# Mutating a minibinder against universal stress protein E

The target was universal stress protein E from Gammaproteobacteria.

Target sequence: MAMYQNMLVVIDPNQDDQPALRRAVYLHQRIGGKIKAFLPIYDFSYEMTTLLSPDERTAMRQGVISQRTAWIREQAKYYLEAGVPIEIKVVWHNRPFEAIIQEVIAGSHDLVLKMAHQHDRLEAVIFTPTDWHLLRKCPSPVWMVKDQPWPEAAKPWSP

Starting binder sequence: MSEEVRKIAELYKALLKELYRAVKDDEEDRRFFRLAAREILSQLKTVYGLTDEELKKFMDEVLSQ

Predicted structure:
């Protein structure tokens, strides 16, 4: 029976390039499966401002969610055009590791891919507190992908 | 190695076994497998404290299919 058919890719909100998504597409091409591109976001300033009514705050959250969803779709544009089965999901949540684990359970994801930042000078991977919580608590394997160029994998396929 | 760590290691082993079976026929795929294995072994060592001997046994099992 095929394993790892329901991948969750945690999107890095701070850069356009998504090494974890590229890695998941490479897996999809080899072992099949579908991909959910997942981004938990939270902005304290939107939640704590006294300048917005509750309705205005709700509308602002939905606008940010919509903008971030469109941004992820742009990063995945060529994969989507090639027919890679990528679902995009952005949620408002103040604890990223909790949101990710909740999504793994709710979506029955059997693999998580997330980018780990690497110190160029030290050649060591830096795990954030969120990363450590995931690695210790997530019920599915978590592959921490290095943020490095992969010469032969610059695109998900080579004609 | 604790039982919790053993269970987690089996999940990562299953991932690498599936990948090895799927990608061993091509130079680009072999490079991908080696990168994945290196990253996962590094995680097992750093996060879960597996020894070099345990990592070697782990890889022997991955490659023996």
């Amino acid at each position: 029976m095929a394993m790892y058919q329901n991948m969750l890719v945690v999107i890095d909100p701070n850069q356009d390039d998504q090494p974890a998504l590229r890695r998941a597409v490479y897996l999809h091409q080899r072992i099949g499966g579908k991909i959910k591109a997942f981004l938990p976001i939270y902005d304290f300033s939107y939640e704590m401002t006294t300048l917005l009514s509750p309705d205005e705050r709700t509308a602002m959250r939905q606008g940010v969610i919509s903008q971030r969803t469109a941004w992820i779709r742009e990063q995945a544009k060529y994969y989507l055009e090639a027919g890679v089965p990528i679902e995009i999901k952005v949620v408002w949540h103040n604890r990223p590791f909790e949101a990710i684990i909740q999504e793994v359970i709710a979506g029955s994801h059997d693999l998580v891919l997330k980018m780990a930042h690497q110190h160029d000078r030290l050649e060591a991977v830096i795990f954030t507190p969120t990363d450590w919580h995931l690695l210790r608590k997530c019920p599915s394997p978590v592959w921490m992908v290095k943020d490095q160029p992969w010469p032969e994998a610059a695109k998900p396929w080579s004609p | 190695m604790s039982e919790e760590v053993r269970k987690i290691a089996e999940l990562y082993k299953a991932l690498l076994k599936e990948l090895y079976r799927a990608v061993k026929d091509d130079e680009e795929d072999r490079r991908f497998f080696r990168l994945a294995a290196r990253e996962i072994l590094s995680q097992l060592k750093t996060v879960y404290g597996l020894t070099d001997e345990e990592l070697k046994k782990f890889m022997d099992e991955v490659l023996s299919q």

Every structure and binding effect described here is a computational prediction, not a measurement.

## Round 1: L11K and Y48F

Binder Leu11, in helix 1, touched target Pro141 and made a backbone hydrogen bond to Tyr4. Binder Tyr48, in helix 2, hydrogen-bonded to the backbone of target Leu135. The short version for this pair: better predicted binding, so both mutations were carried forward.

Lys11 kept only the Pro141 contact, while Phe48 lay against target Leu135 and Arg136. Losing the hydroxyl may have let the ring settle there, though this round could not separate the mutations.

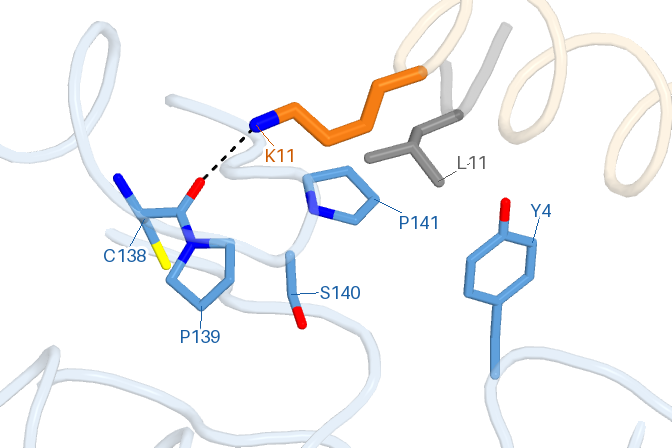
L11K beside target Tyr4 and Cys138 through Pro141, with the old side chain gray, the new one orange and target residues blue. In every panel, a dashed line is a polar contact in that particular model; the text follows the consensus of the predictions, so the two can differ.

## Round 2: L19A, L35A and Q43P

Binder Leu19, in helix 1, touched target Leu27 and Trp143. In helix 2, Leu35 met target Trp150 and Trp157, and Gln43 hydrogen-bonded to the backbone of target Val142 and Met144. Under this variant, interaction was predicted to be strongly disfavoured, and it was dropped.

No reliable bound structure emerged. Proline distorts helices and cannot reproduce glutamine's hydrogen bonds, while alanines offer less nonpolar surface; any of these could have contributed.

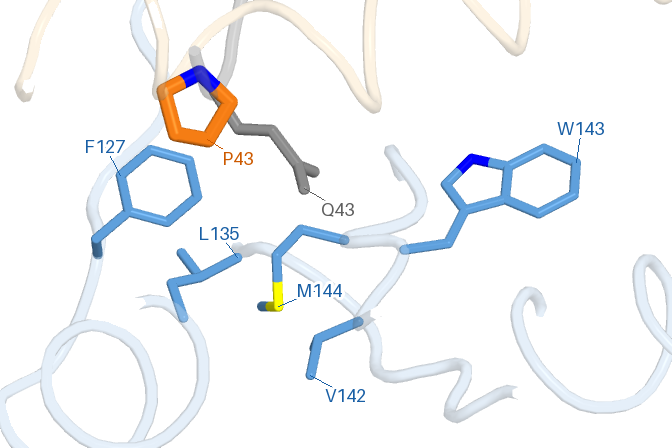
Q43P laid onto the earlier pose, near target Val142, Trp143 and Met144.

## Round 3: F32I

Binder Phe32, in helix 2, sat among target Arg23, Tyr26, Trp143 and Trp150. The thing to know about F32I is that it weakened the modelled interaction, so Phe32 stayed.

Ile32 touched target Tyr26, Trp150 and Pro151 but missed Arg23 and Trp143. Binder Leu35 also lost target Trp150, although Leu15 gained Trp143. A short, branched side chain probably could not span this largely aromatic pocket as a flat ring did.

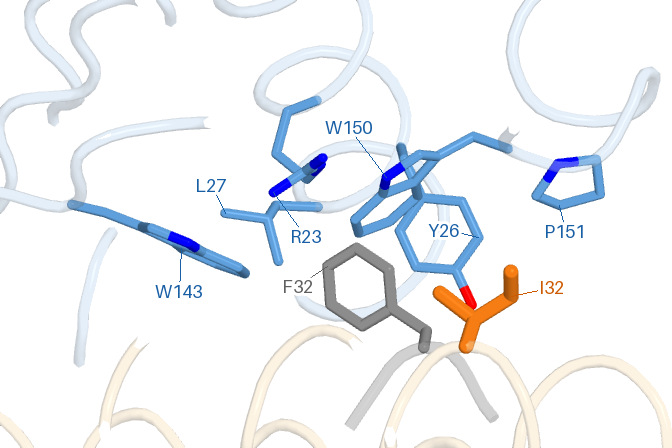
F32I among target Arg23, Tyr26, Trp143, Trp150 and Pro151.

## Round 4: Q43V

Binder Gln43 rested on target Met144 and bonded to the strand backbone there and at Val142. In short, predicted binding was far worse with Q43V, which was discarded.

The binder could no longer be placed with confidence. This single mutation showed how much position 43 mattered. An exposed strand edge offers backbone groups that need polar partners, and valine probably failed because it cannot supply one.

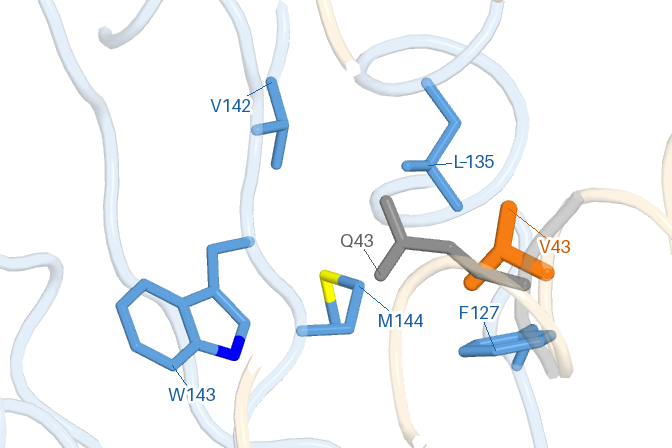
Q43V laid onto the earlier pose, beside target Phe127, Val142 and Met144.

## Round 5: A36V

Binder Ala36, in helix 2, lay against target Trp143. Under A36V, the computed interaction was strongly disfavoured, and alanine was retained.

Val36 still touched Trp143, so the contacts did not explain the loss. Valine branches close to the backbone and suits helices less well than alanine, which might have been costly here.

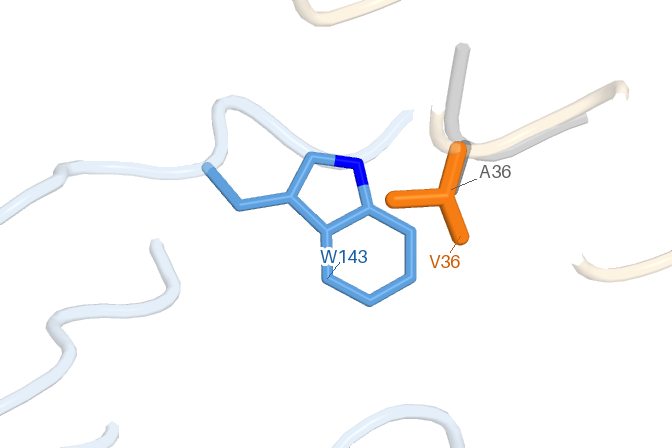
A36V next to target Trp143.

## Round 6: L15V and E39F

Binder Leu15, in helix 1, touched target Tyr4 and Leu111, with a backbone hydrogen bond to Tyr4. Binder Glu39, in helix 2, formed a salt bridge with target Arg23 and hydrogen bonds to Trp143 and the Lys146 backbone. The main point is that this pair greatly weakened the predicted interaction, and neither was kept.

The bound arrangement became uncertain. Phenylalanine can make none of glutamate's polar bonds, a plausible cause, but shortening Leu15 may also have hurt.

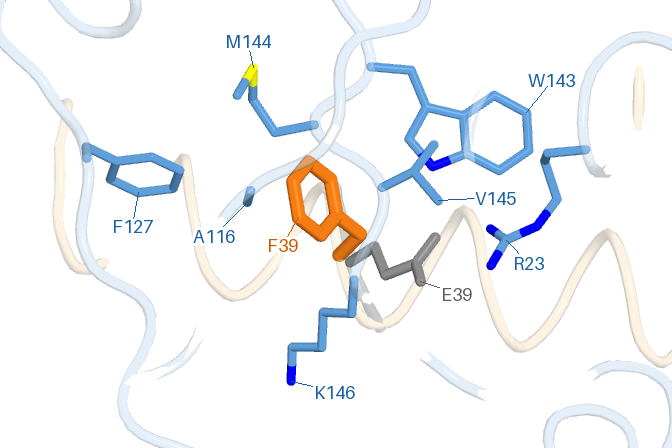
E39F laid onto the earlier pose, near target Arg23, Trp143 and Lys146.

## Round 7: L15V and F32Y

Binder Leu15 contacted target Tyr4 and Leu111, while Phe32 occupied the pocket by target Tyr26 and Trp143. The short version: much worse predicted binding, and no change to the best design so far.

No dependable complex was obtained. Tyrosine's hydroxyl may have lacked room or a partner, but L15V was shared with the previous round and could have been responsible by itself.

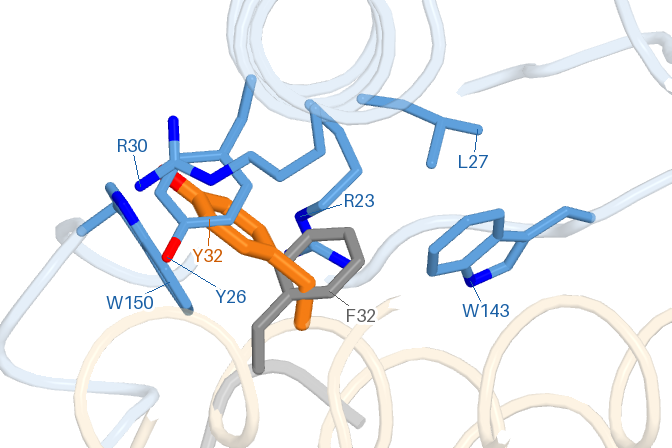
F32Y laid onto the earlier pose, among target Arg23, Tyr26, Trp143 and Trp150.

## Round 8: K11H and A14W

In binder helix 1, Lys11 rested on target Pro141 and Ala14 just grazed target Tyr4. With these mutations, interaction was predicted to be heavily disfavoured, and both were dropped.

His11 kept Pro141 and gained a backbone hydrogen bond to Tyr4, and Trp14 covered target Ala2, Met3 and Tyr4. The binder shifted, its Leu15 gaining target Trp143 as Phe32 lost it. The bulky tryptophan may have levered it out of position; added contacts need not mean a better fit.

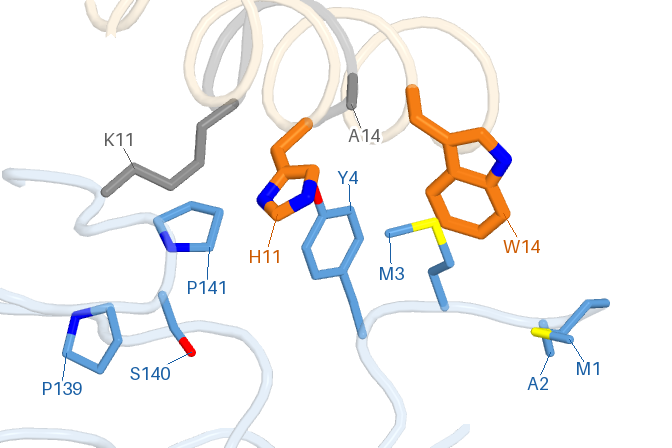
K11H and A14W beside target Ala2, Met3, Tyr4 and Pro141.

## Round 9: Y12W and A36G

Binder Tyr12, in helix 1, touched target Pro141 and Val142 and bonded to the latter's backbone. Binder Ala36 faced target Trp143. What matters here is that the pair sharply weakened the modelled interaction and was set aside.

There was no trustworthy pose to inspect. Tryptophan may have crowded the strand edge, and glycine may have loosened helix 2 while removing a contacting methyl group.

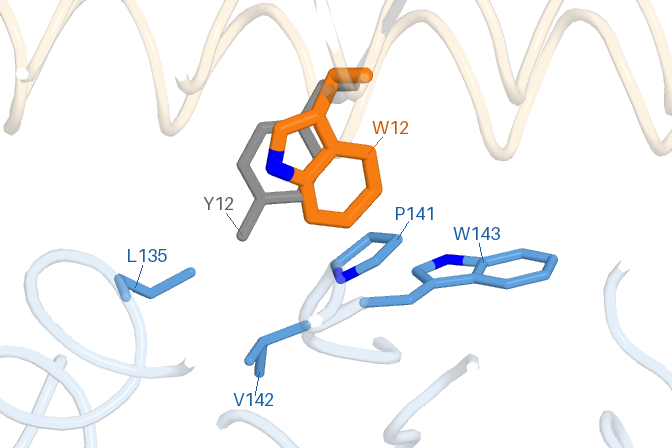
Y12W laid onto the earlier pose, near target Leu135, Pro141 and Val142.

## Round 10: R34V and Q43V

In binder helix 2, Arg34 touched target Trp157, and Gln43 bonded to the target strand at Val142 and Met144. In brief, computed binding was far worse, and neither mutation was kept.

The binder's placement was again unresolved. Q43V had done the same alone, so this round revealed little about R34V.

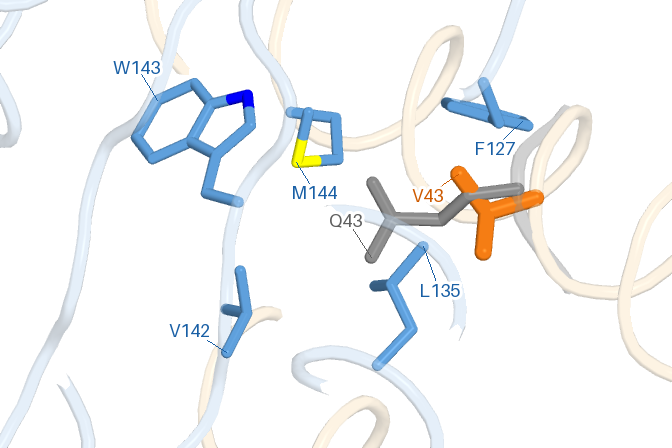
Q43V laid onto the earlier pose, near target Leu135, Val142 and Met144.

## Round 11: A22I, A36F and Q43E

Binder Ala22, in helix 1, brushed target Ile31; Ala36 met target Trp143; and Gln43 bonded to target Val142 and Met144. Under this variant, the predicted interaction was disfavoured, so the best design so far stood.

Ile22 reached target Arg30 and Ile31. Phe36 spread across target Arg23, Tyr26, Trp143 and Trp150, while binder Phe32 lost Trp143, suggesting that the rings competed. Glu43 kept the Met144 bond but lost Val142, probably because a carboxylate cannot donate a hydrogen bond. The setback was milder than with A36V, so size alone seemed not to govern position 36.

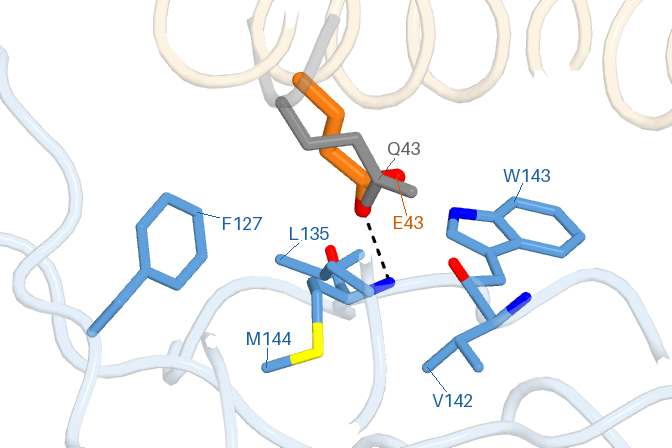
Q43E beside target Val142, Trp143 and Met144.

## Round 12: R31Q

Binder Arg31, early in helix 2, touched target Ala154. The thing to know about R31Q is that it strengthened the predicted interaction, and it joined L11K and Y48F in the best design so far.

Gln31 only skimmed target Trp150 and Pro151. Elsewhere, binder Asp29 gained a backbone hydrogen bond to target Tyr26, and Glu39 gained contact with target Val145. The benefit may have been indirect, with neighbours seating better once the long, charged side chain was gone.

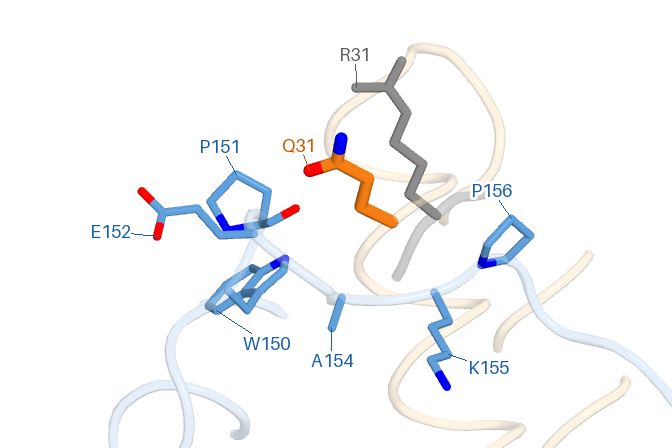
R31Q near target Trp150, Pro151 and Ala154.

## Round 13: K11N, L15F and Q43E

Binder Lys11 now bonded to the backbone of target Cys138 and touched Ser140 and Pro141. Leu15 met target Tyr4 and Leu111, and Gln43 held its strand bonds. The short version for this trio: far worse predicted binding, so it was discarded.

Asn11 made no lasting contact. Phe15 added target Trp143, but binder Leu19 lost both that residue and target Leu27, perhaps through crowding. Glu43 touched only target Phe127. Losing the strand bonds was a plausible contributor, though it was not isolated.

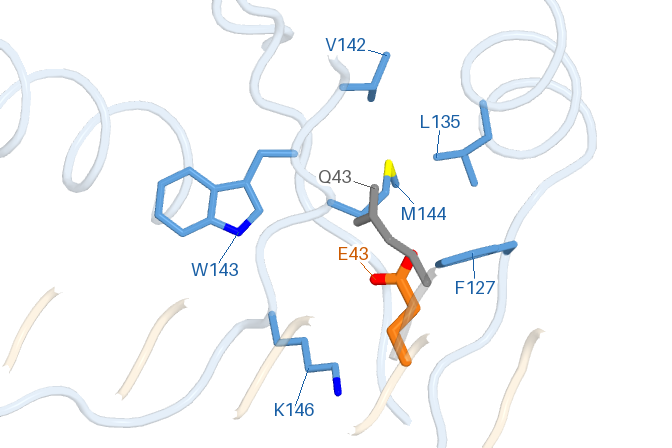
Q43E near target Phe127, Val142 and Met144.

## Round 14: Y12Q, E28L and L35E

Binder Tyr12 lay on target Pro141 and Val142; Glu28, in a loop, touched target Tyr26 and Pro151; and Leu35 met target Arg23, Gln148 and Trp150. Under this variant, interaction was predicted to be favoured, and all three mutations were carried forward.

Gln12 preserved the hydrogen bond to the Val142 backbone without a ring. Leu28 rested on target Tyr26 and Arg30, and Glu35 lightly touched target Arg23 and Lys146. Binder Ile8 gained target Arg136, and Leu15 gained target Trp143. Nonpolar packing at 28 and a negative charge near basic residues at 35 may both have helped, but no single mutation could be credited.

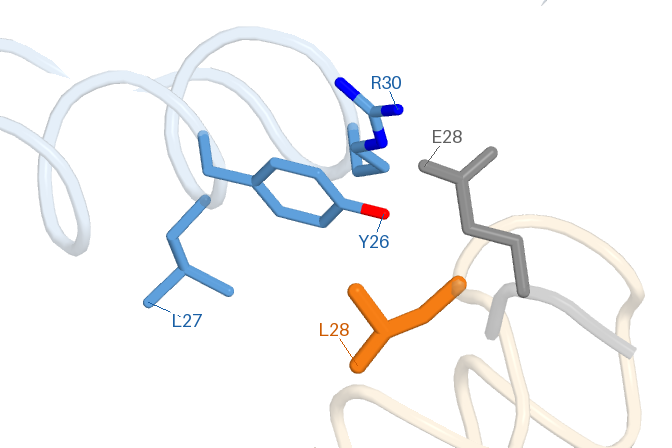
E28L, with the old binder laid onto the new pose, beside target Tyr26, Leu27 and Arg30.

## Round 15: E27P and L63E

Binder Glu27, in the loop, grazed target Arg30 and Ile31, while Leu63, in helix 3, had no consistent target contact. The main point is that the pair weakened the computed interaction and was dropped.

Neither new residue held a contact with the target, so the interface explained little. Proline might have constrained the loop, or glutamate might have disturbed the binder's own packing.

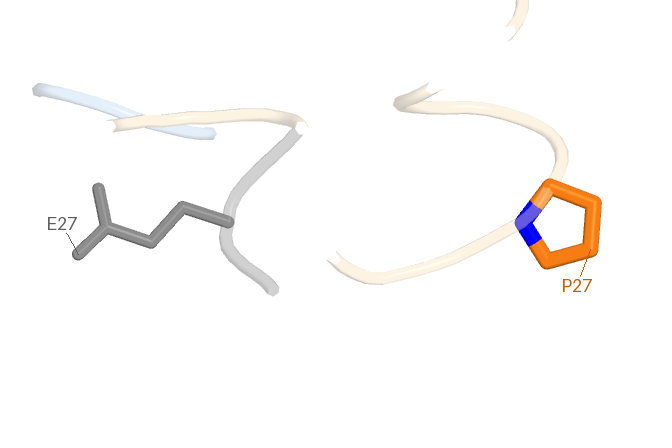
E27P, with the old binder laid onto the new pose and no target residue close enough to draw.

## Round 16: K11L

Binder Lys11 bonded to the backbone of target Cys138 and touched Pro141; this mutation restored the starting leucine. In short, predicted binding was about the same, and Lys11 stayed.

Leu11 kept Pro141 without the hydrogen bond, and binder Leu15 also reached Pro141. This suggested that Y48F drove the gain in round 1, although the surrounding design had since changed.

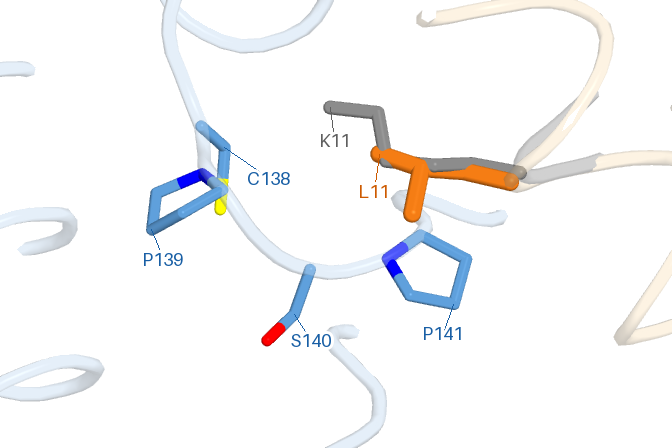
K11L beside target Cys138 through Pro141.

## Round 17: L15V, E35M and E39Q

Binder Leu15 touched target Tyr4, Leu111 and Trp143. Glu35 brushed target Arg23 and Lys146, and Glu39 held its salt bridge to Arg23 and its nearby hydrogen bonds. Under this variant, the modelled interaction was strongly disfavoured, and it was rejected.

No convincing bound structure resulted. Removing both negative charges probably cost attraction to this basic patch, but L15V again prevented a clean reading.

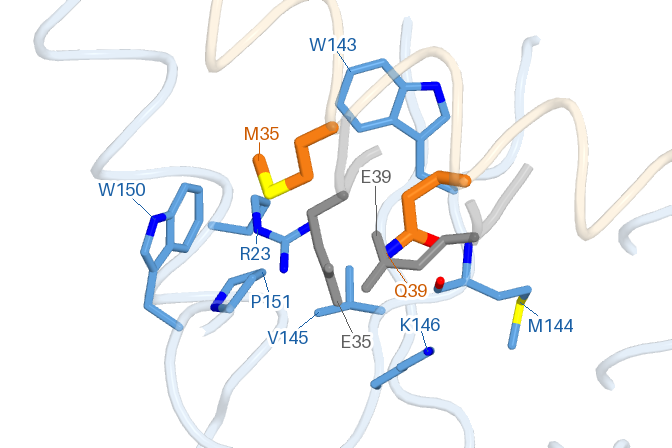
E39Q and E35M near target Arg23, Trp143 and Lys146.

## The final design and what the target wants

The overall best design came from round 14. It carried L11K, Y12Q, E28L, R31Q, L35E and Y48F, had a confidently modelled interface, and was predicted to bind far better than the start.

Final binder sequence: MSEEVRKIAEKQKALLKELYRAVKDDELDRQFFREAAREILSQLKTVFGLTDEELKKFMDEVLSQ

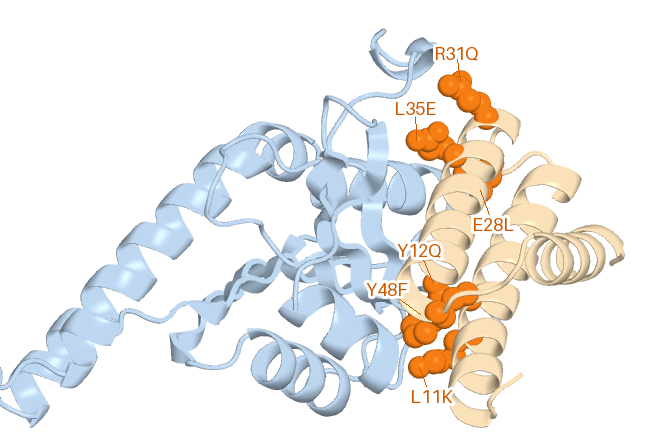
The final complex, with the target pale blue, the binder pale orange and side chains that differ from the start as orange spheres.

The predictions favoured polar partners for the target strand from Val142 to Lys146. Binder Gln43, whose amide both donates and accepts hydrogen bonds, had the clearest support. Gln12 also bonded to that backbone, and Glu39 linked the strand to target Arg23, though it was never mutated alone.

Around target Trp143, they favoured nonpolar binder residues: phenylalanine at 32, alanine at 36 and, less certainly, leucines at 15 and 19. Binder Val47 and Phe48 covered the target helix around Leu135. At the rim, glutamine did better than arginine at 31, Leu28 and Glu35 belonged to a favourable combination, and position 11 accepted lysine or leucine.

The predictions argued directly against valine at binder positions 36 or 43 and isoleucine at 32. On the weaker evidence of combined mutations, they also discouraged replacing Leu15, removing the charge at 39, adding bulk at 14, and putting glutamate or proline at 43.